Designing a nanobody against fungal FK506-binding protein 1B

A tryptophan, carried on a helix, marks this site on fungal FK506-binding protein 1B. Other aromatic and aliphatic side chains accompany it, along with aspartates and a pair of arginines.

Target: MGLEKQTLRMGNGKDHPQPGDPVELNYTGYLYDESNPDHHKGKEFDSSKRRGPLKATIGAGDVIRGWDEGVRQMSLGEKAILTMSGEYAYGEKGFPGLIPPNASLVFEVELLKIKDHGLD

Starting nanobody: QLQLVETGGGLVKPGGSLRLSCVVSGFTSGNYISAWVRQAPGKELEWVSSINQDVGLIYYEDSVKGRFTISTDNAKNTLYLQMSSLKPEDTAVYYCARHSLLRPGADYWGQGTQVTVSS

Backbone model:
């Protein structure tokens, strides 16, 4: 419950996004399905497959809360499952026809890039 | 920046048909849902239909299912709502909207077009 991360493939273990960092991510988003043994992945509602990696700023409210907090726990190259309650996603309003009110979600996320400028 | 412009509203008798169009211009990053949302006089906004082309999902509110059809023409960057078997309760301002999935606050709305169903 809340926000949970499960690593599927380890990243480099040392480079983590900091608040304000631009990142690039591949992802697939699913409704939470308690009955599915494959990480509770229910119906797919979104993915980066068609339009390519999502470019976003982490820790800045640029993305939903579960990503702002969850992606910061990942290292460069990591693939992980982020499981989140509605508070970390679309809340009471959901997204009509796509995300029910208060729905829990499962994202498979791959952290492809953290900013393109060097260490300070 | 996106701009959305609705056309096709008007006055029609019960049982009639109208086709709403929404021409989209501009560009945004990330995936989105395209939607038709309506507001009847004195009522709150009601989501009528939506389409997520990236995963192939279409939604209809129960009261319009079977009567309304949402579609797109990507070559013309246009979203449509074909309305048939119109009823007086379909009277509303109809808005075209585009909603970002992962980026809260990146929602775009048109100006609305009036649909009036009256005998």
């Amino acid at each position: 419950m809340g926000l949970e991360k499960q690593t599927l493939r380890m990243g480099n273990g040392k480079d983590h996004p900091q608040p304000g960092d631009p990142v690039e991510l591949n992802y697939t988003g699913y409704l939470y399905d308690e009955s599915n043994p494959d990480h509770h992945k229910g119906k797919e509602f979104d993915s980066s497959k068609r339009r390519g990696p999502l470019k976003a700023t982490i820790g800045a409210g640029d993305v939903i809360r579960g990503w702002d907090e969850g992606v910061r726990q990942m290292s460069l190259g990591e693939k992980a499952i982020l499981t989140m309650s509605g508070e970390y996603a679309y809340g009471e309003k959901g997204f009509p026809g796509l995300i029910p009110p208060n729905a829990s979600l499962v994202f498979e996320v791959e952290l492809l890039k953290i900013k393109d400028h060097g260490l300070d | 920046q996106l701009q959305l412009v609705e056309t096709g509203g008007g006055l029609v008798k019960p049982g009639g048909s109208l086709r709403l169009s929404c021409v989209v211009s501009g560009f945004t990053s990330g995936n989105y849902i395209s939607a038709w949302v309506r507001q009847a006089p004195g009522k709150e906004l009601e989501w009528v239909s939506s389409i997520n082309q990236d995963v192939g999902l279409i939604y209809y509110e129960d009261s319009v299912k079977g009567r309304f059809t949402i579609s797109t023409d990507n070559a013309k960057n246009t979203l449509y709502l074909q309305m048939s078997s119109l009823k007086p309760e379909d009277t509303a301002v109809y808005y075209c909207a585009r909603h970002s999935l992962l980026r809260p606050g990146a929602d775009y709305w048109g100006q609305g077009t009036q649909v009036t169903v009256s005998s």

Numbering runs sequentially along each chain, without an antibody scheme. All structures and changes in binding are computed, and none has been checked by measurement.

At the start, the binder's CDR3 loop sets Leu102 against that tryptophan, Trp67, while CDR1 and CDR2 meet the target around Asp46 and Arg51. Each design is made from the best so far, called the parent, and compared with it.

Q: What does Y59D+L101H do?

A: Computed binding goes down. In the parent, Tyr59 rests on target Pro96 and Gly97, and Leu101 on target Asp46, Phe95 and Leu98. Polar replacements may suit these largely nonpolar surfaces poorly, but the new pose is too uncertain to tell.

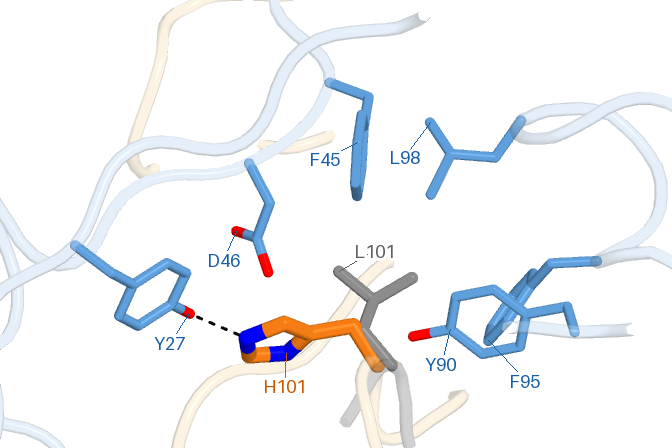
L101H near target Asp46, Tyr90 and Phe95, with the old side chain gray, the new one orange and the target blue. These views use one predicted model apiece and draw its polar contacts as dashes; the text follows the consensus of the predictions, so the two can differ.

Q: How does H99F+R103H fare?

A: Predicted binding is about the same, so the parent stays. Either residue at binder position 99 touches target Phe95. His103 trades a salt bridge to target Asp62 for hydrogen bonds and adds contact with target Leu54 and Ala56, perhaps an even exchange.

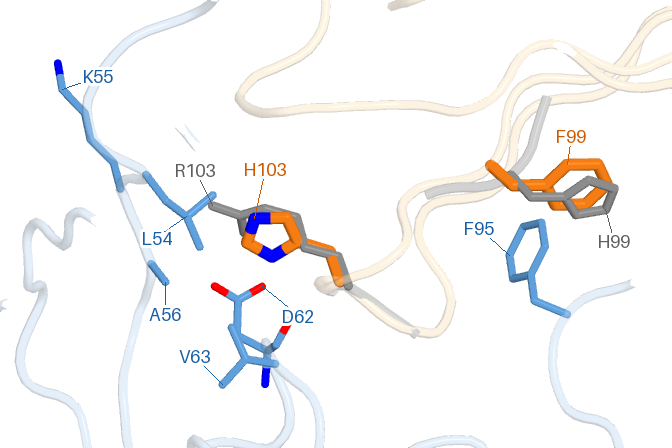
R103H and H99F with target Leu54, Asp62 and Phe95.

Q: What about L57N+L101N?

A: The pair is expected to hurt. Small amides replace Leu57, which lay against target Lys43, and Leu101, beside target Phe95. Lost hydrophobic contact is a plausible cause, though no reliable pose emerges.

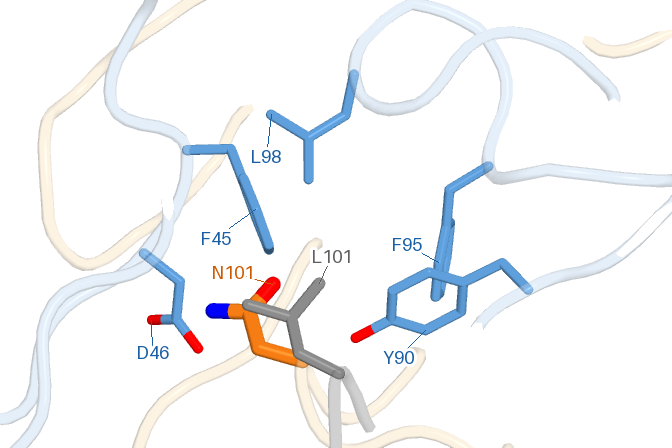
L101N, laid onto the parent's pose, near target Tyr90, Phe95 and Leu98.

Q: What follows from L57K+S100G+L102V?

A: Computed binding holds level, and the edits are dropped. The shorter Val102 still reaches target Tyr27, Trp67 and Phe107, and keeps the backbone hydrogen bond to target Ile64 while losing the packing there. Lys57 brings a like charge near target Lys43, and Gly100 only grazes target Phe95, as serine did.

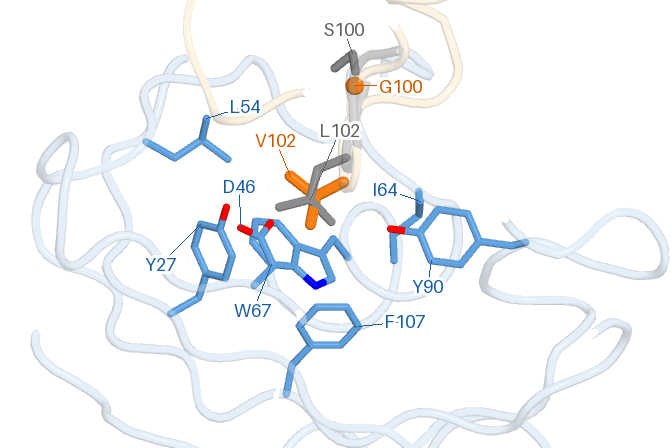
L102V and S100G with target Tyr27, Ile64 and Trp67.

Q: And N31K+L101M?

A: The predicted effect is negative. The parent's Asn31, in CDR1, hydrogen-bonds to target Asp46 and the Ser47 backbone, which a long lysine may not reproduce. Methionine keeps binder position 101 nonpolar but is more flexible. Without a dependable pose, the cause stays open.

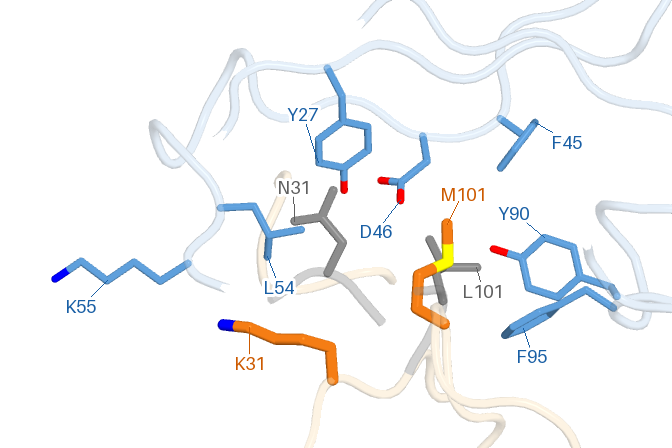
L101M and N31K with target Phe45, Asp46 and Tyr90.

Q: How does D54Q+L102W compare?

A: It is less likely to bind, by the model, which cannot place it with confidence. Gln54 lacks the charge that paired with target Arg50 and Arg51, and tryptophan may be too bulky beside target Trp67. Either edit could be responsible.

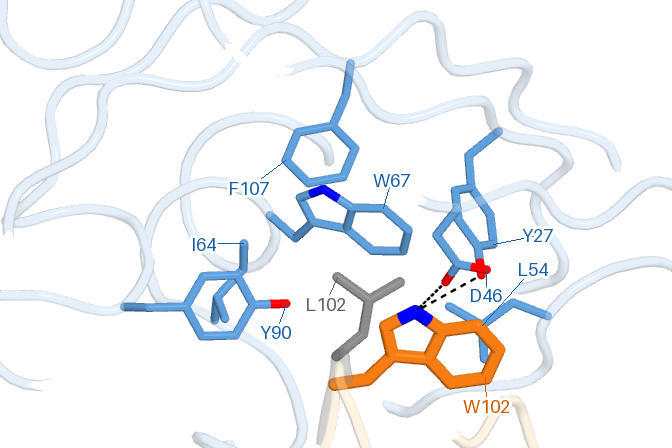
L102W among target Tyr27, Trp67 and Phe107.

Q: What does N52K+L102I do?

A: Computed binding goes up, and this becomes the parent. In CDR2, Asn52 hydrogen-bonded to the target's Phe45 backbone, whereas Lys52 forms a salt bridge with target Asp46. Ile102 keeps the aromatic contacts and backbone bond, and its different branching meets target Leu54 and Val63. Both charge pairing and fit may contribute, although binder Asp54 loses its bridge to target Arg51.

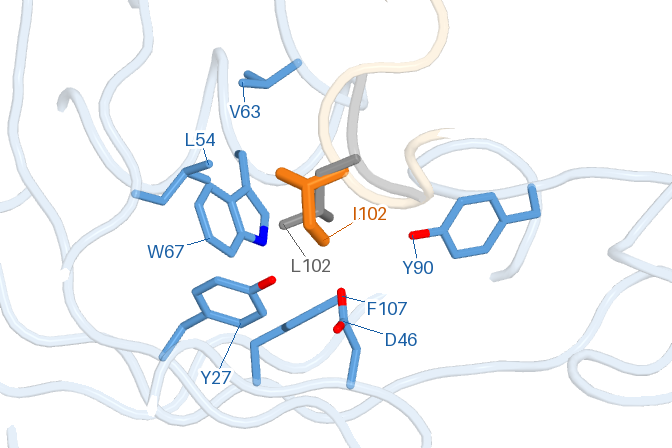
L102I with target Leu54, Val63 and Trp67.

Q: What comes of S29Y+I33V?

A: These CDR1 edits are expected to help, and both carry forward. Tyr29 brushes target Arg50, where serine had no steady contact. Val33 keeps target Phe95 but lets go of Leu98. The benefit may be indirect, since binder Asn31 and Tyr32 gain contacts with target Arg51.

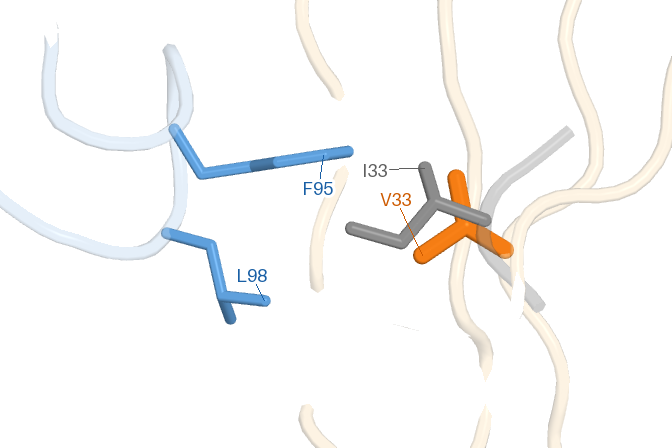
I33V beside target Phe95 and Leu98.

Q: What about L57F+R103V+P104V+G105T?

A: The predicted effect is positive, giving a new parent. Val103 gives up the salt bridge to target Asp62 and leans on target Leu54. Unlike proline, Val104 has a backbone NH to donate; it bonds to the target's Asp62 backbone and nestles against Val63 and Ile64. Thr105 adds contact with target Asp62, while Phe57 covers target Gly97 and Leu98 as leucine did. A better-seated CDR3 may explain the gain, but no edit is isolated.

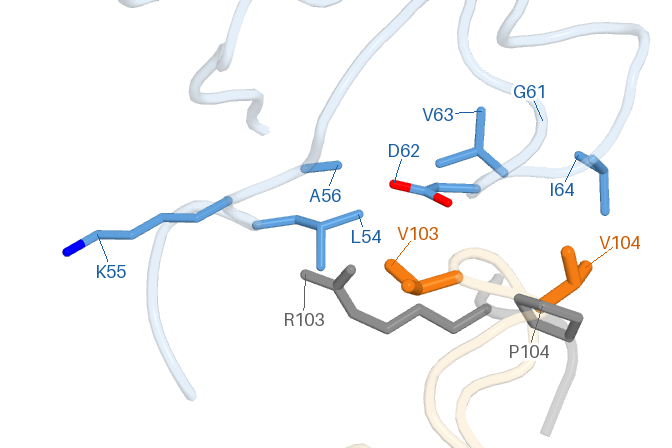
R103V and P104V with target Leu54, Asp62 and Val63.

Q: How does G56N+S100N+D107R fare?

A: By the model it is more likely to bind, and it takes over as parent. Asn100 just reaches target Leu54, and binder positions 56 and 107 have no steady contact before or after. Elsewhere, Asn31 gains a hydrogen bond to target Ser47, and Leu101 shifts from target Leu98 to Tyr90. The edited residues' own contacts do not explain the result.

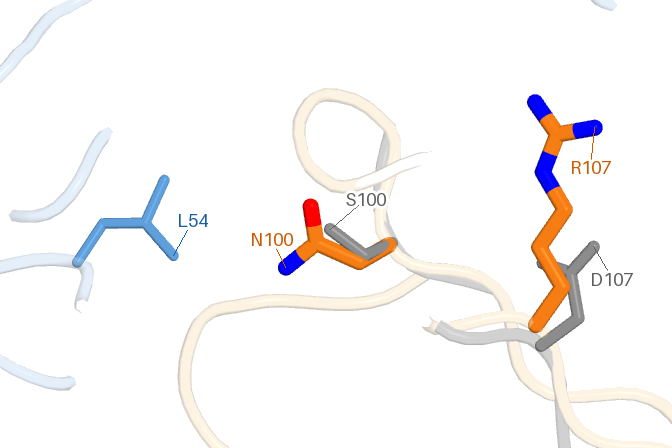
S100N and D107R with target Leu54.

Q: What follows from N31D+V33M+D54V+V103H?

A: Computed binding goes down sharply. Asp31 loses the bond to target Ser47 and puts a negative charge near target Asp46, a likely repulsion. Val54 touches target Arg50 but cannot complement its charge. Met33 stays on target Phe95, and His103 adds contacts with target Lys55 and Asp62 without rescuing the design.

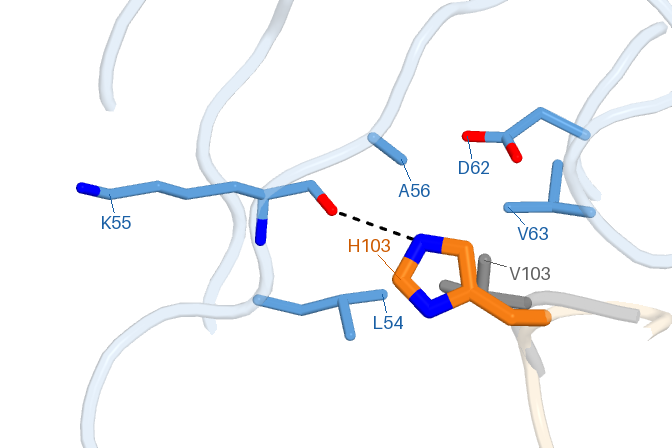
V103H near target Leu54, Lys55 and Asp62.

Q: And Q53E+D54E+H99F+V103Q?

A: The predicted effect is neutral, so the parent stands. Glu54 remains acidic and pairs with target Arg51, Phe99 settles on target Phe95, and Gln103 hydrogen-bonds to target Lys55 and Asp62. Glu53 makes no lasting contact. Losses elsewhere, including binder Leu101's packing against target Tyr90, may offset the gains.

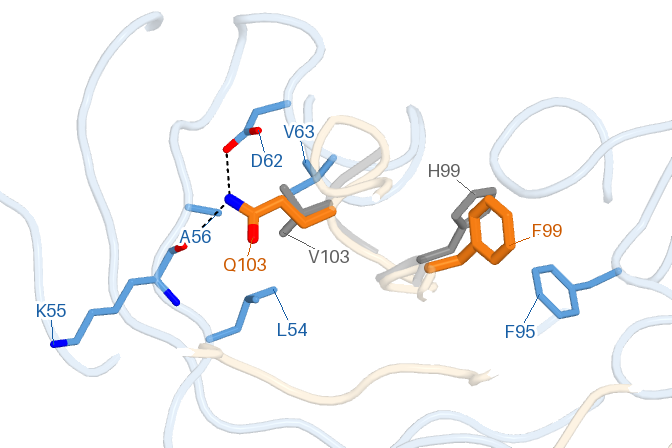
V103Q and H99F with target Lys55, Asp62 and Phe95.

Q: What does Y32F+N56G do?

A: Computed binding hardly moves, and neither edit is kept. Binder position 32 loses only a glancing touch on target Arg51, and position 56 stays off the target, so little seems to depend on them.

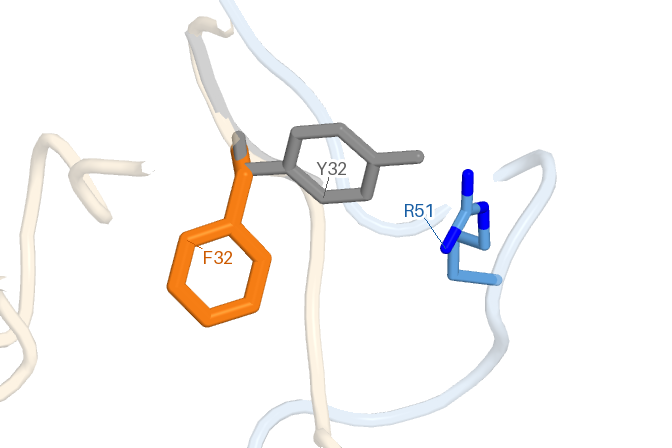
Y32F near target Arg51.

Q: What comes of V55R+N100W?

A: This combination is expected to hurt. Val55 lay against target Phe45 and Asn100 skimmed target Leu54, but neither larger replacement finds a steady partner. Binder Leu101 also loses packing with target Phe45 and Tyr90, suggesting a looser fit against these aromatics.

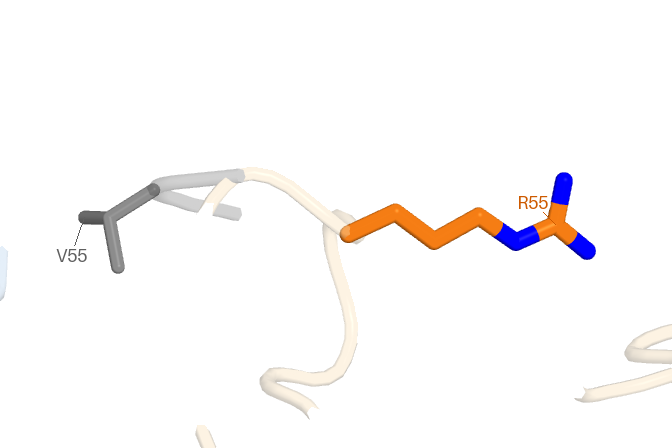
V55R, with the old binder laid onto the new pose and no target residue close enough to draw.

Q: How does N31S+V103H compare?

A: The model finds it less likely to bind. Ser31 stays by target Arg51 but loses the Ser47 bond, and binder Lys52 loses a bond to the target's Phe45 backbone. His103 again adds target Lys55 and Asp62. Histidine there was tolerated in an earlier design, which hints at position 31 as the cause, though that parent was different.

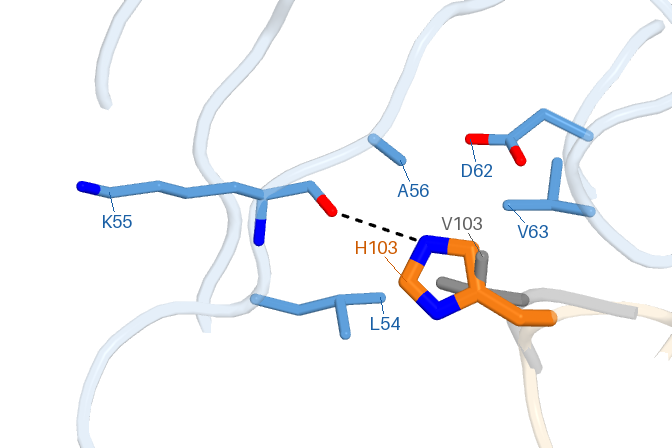
V103H with target Leu54, Lys55 and Asp62.

Q: What about L101F+V104I?

A: Predicted binding is essentially unchanged, and the parent remains. Phe101 keeps leucine's contacts and extends to target Leu98 and Ile99, while Ile104 reproduces valine's. Both positions appear to accept a larger hydrophobic side chain.

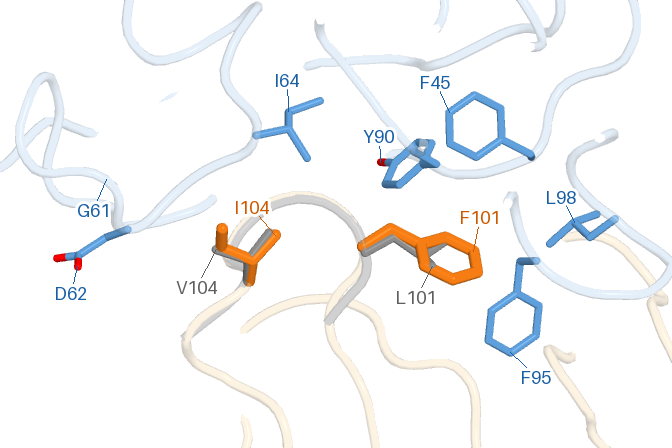
L101F and V104I with target Asp62, Ile64, Tyr90 and Phe95.

Q: How does N31V+V33T+D54G fare?

A: The predicted effect is strongly negative. Val31 has no polar side chain to bond with target Ser47, though Thr33 still meets target Phe95. Gly54 removes an acid near the target's arginines and may loosen CDR2, where Val55 slips off target Phe45.

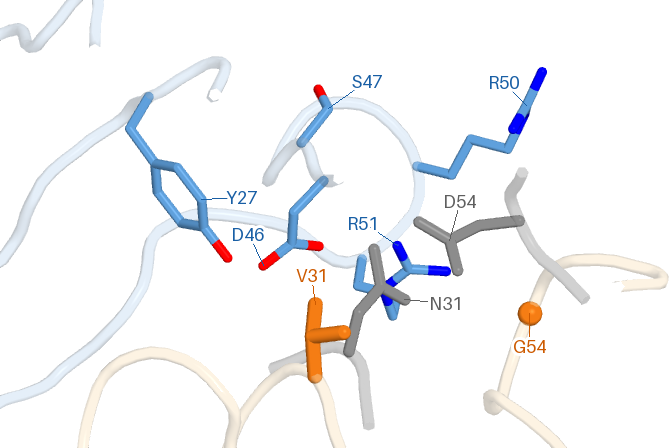
N31V and D54G near target Asp46, Ser47, Arg50 and Arg51.

Q: What does N31Q+D54Y+Y59V+V104Q do?

A: Computed binding goes far down. Gln31 retains the bond to target Ser47, so that bond alone is not enough. Uncharged Tyr54 lies on target Arg50, and Val59 touches target Gly97 instead of Pro96. Gln104 keeps its backbone bond and adds a hydrogen bond to target Val63, but loses packing on target Asp62 and Ile64. Lost charge and poorer nonpolar fit may both count.

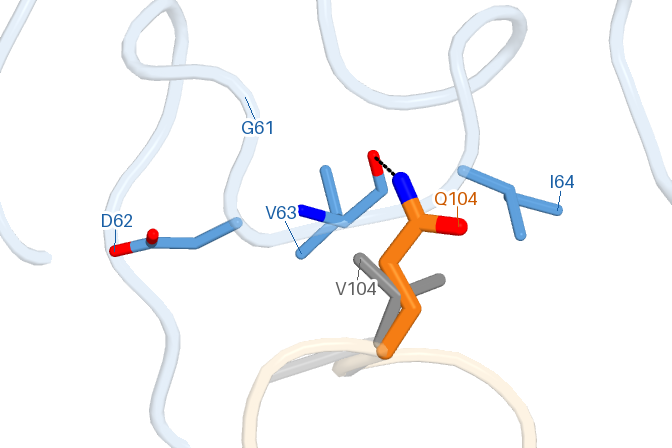
V104Q beside target Asp62, Val63 and Ile64.

The best design overall is the parent completed by G56N+S100N+D107R, which also carries S29Y+I33V+N52K+L57F+L102I+R103V+P104V+G105T. Its interface is modelled with confidence, and its predicted binding is far better than the starting nanobody's.

Final nanobody: QLQLVETGGGLVKPGGSLRLSCVVSGFTYGNYVSAWVRQAPGKELEWVSSIKQDVNFIYYEDSVKGRFTISTDNAKNTLYLQMSSLKPEDTAVYYCARHNLIVVTARYWGQGTQVTVSS

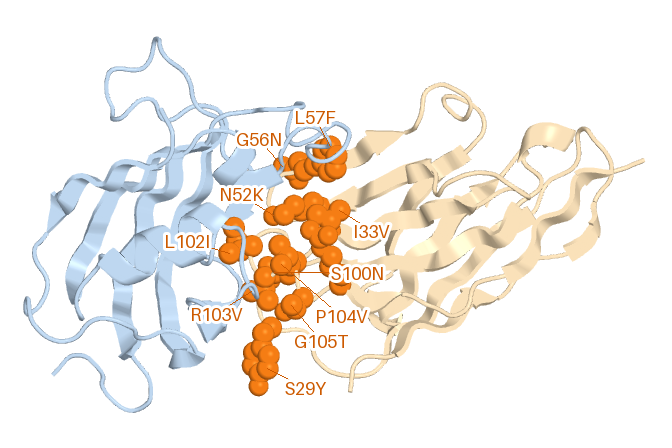
The whole final complex, with the target pale blue, the binder pale orange and side chains that differ from the start as orange spheres.

For this target, the predictions favor a hydrophobic CDR3 held by backbone hydrogen bonds. That means leucine or phenylalanine at binder position 101 against target Tyr90 and Phe95, a branched aliphatic residue such as isoleucine at 102 against target Trp67, and valine or isoleucine at 104 along target Asp62 to Ile64. Binder position 103 need not carry a charge. Around this core, they favor binder Lys52 opposite target Asp46, Asn31 by target Ser47, an acid at 54, and nonpolar contact from Val33, Val55, Phe57 and Tyr59.

They argue against polar side chains at binder position 101, tryptophan at 102, large residues at 55 and 100 together, and above all replacing Asn31 while removing the acid at 54, a feature of every large predicted loss. Because the edits came in groups, each single-position preference remains an inference.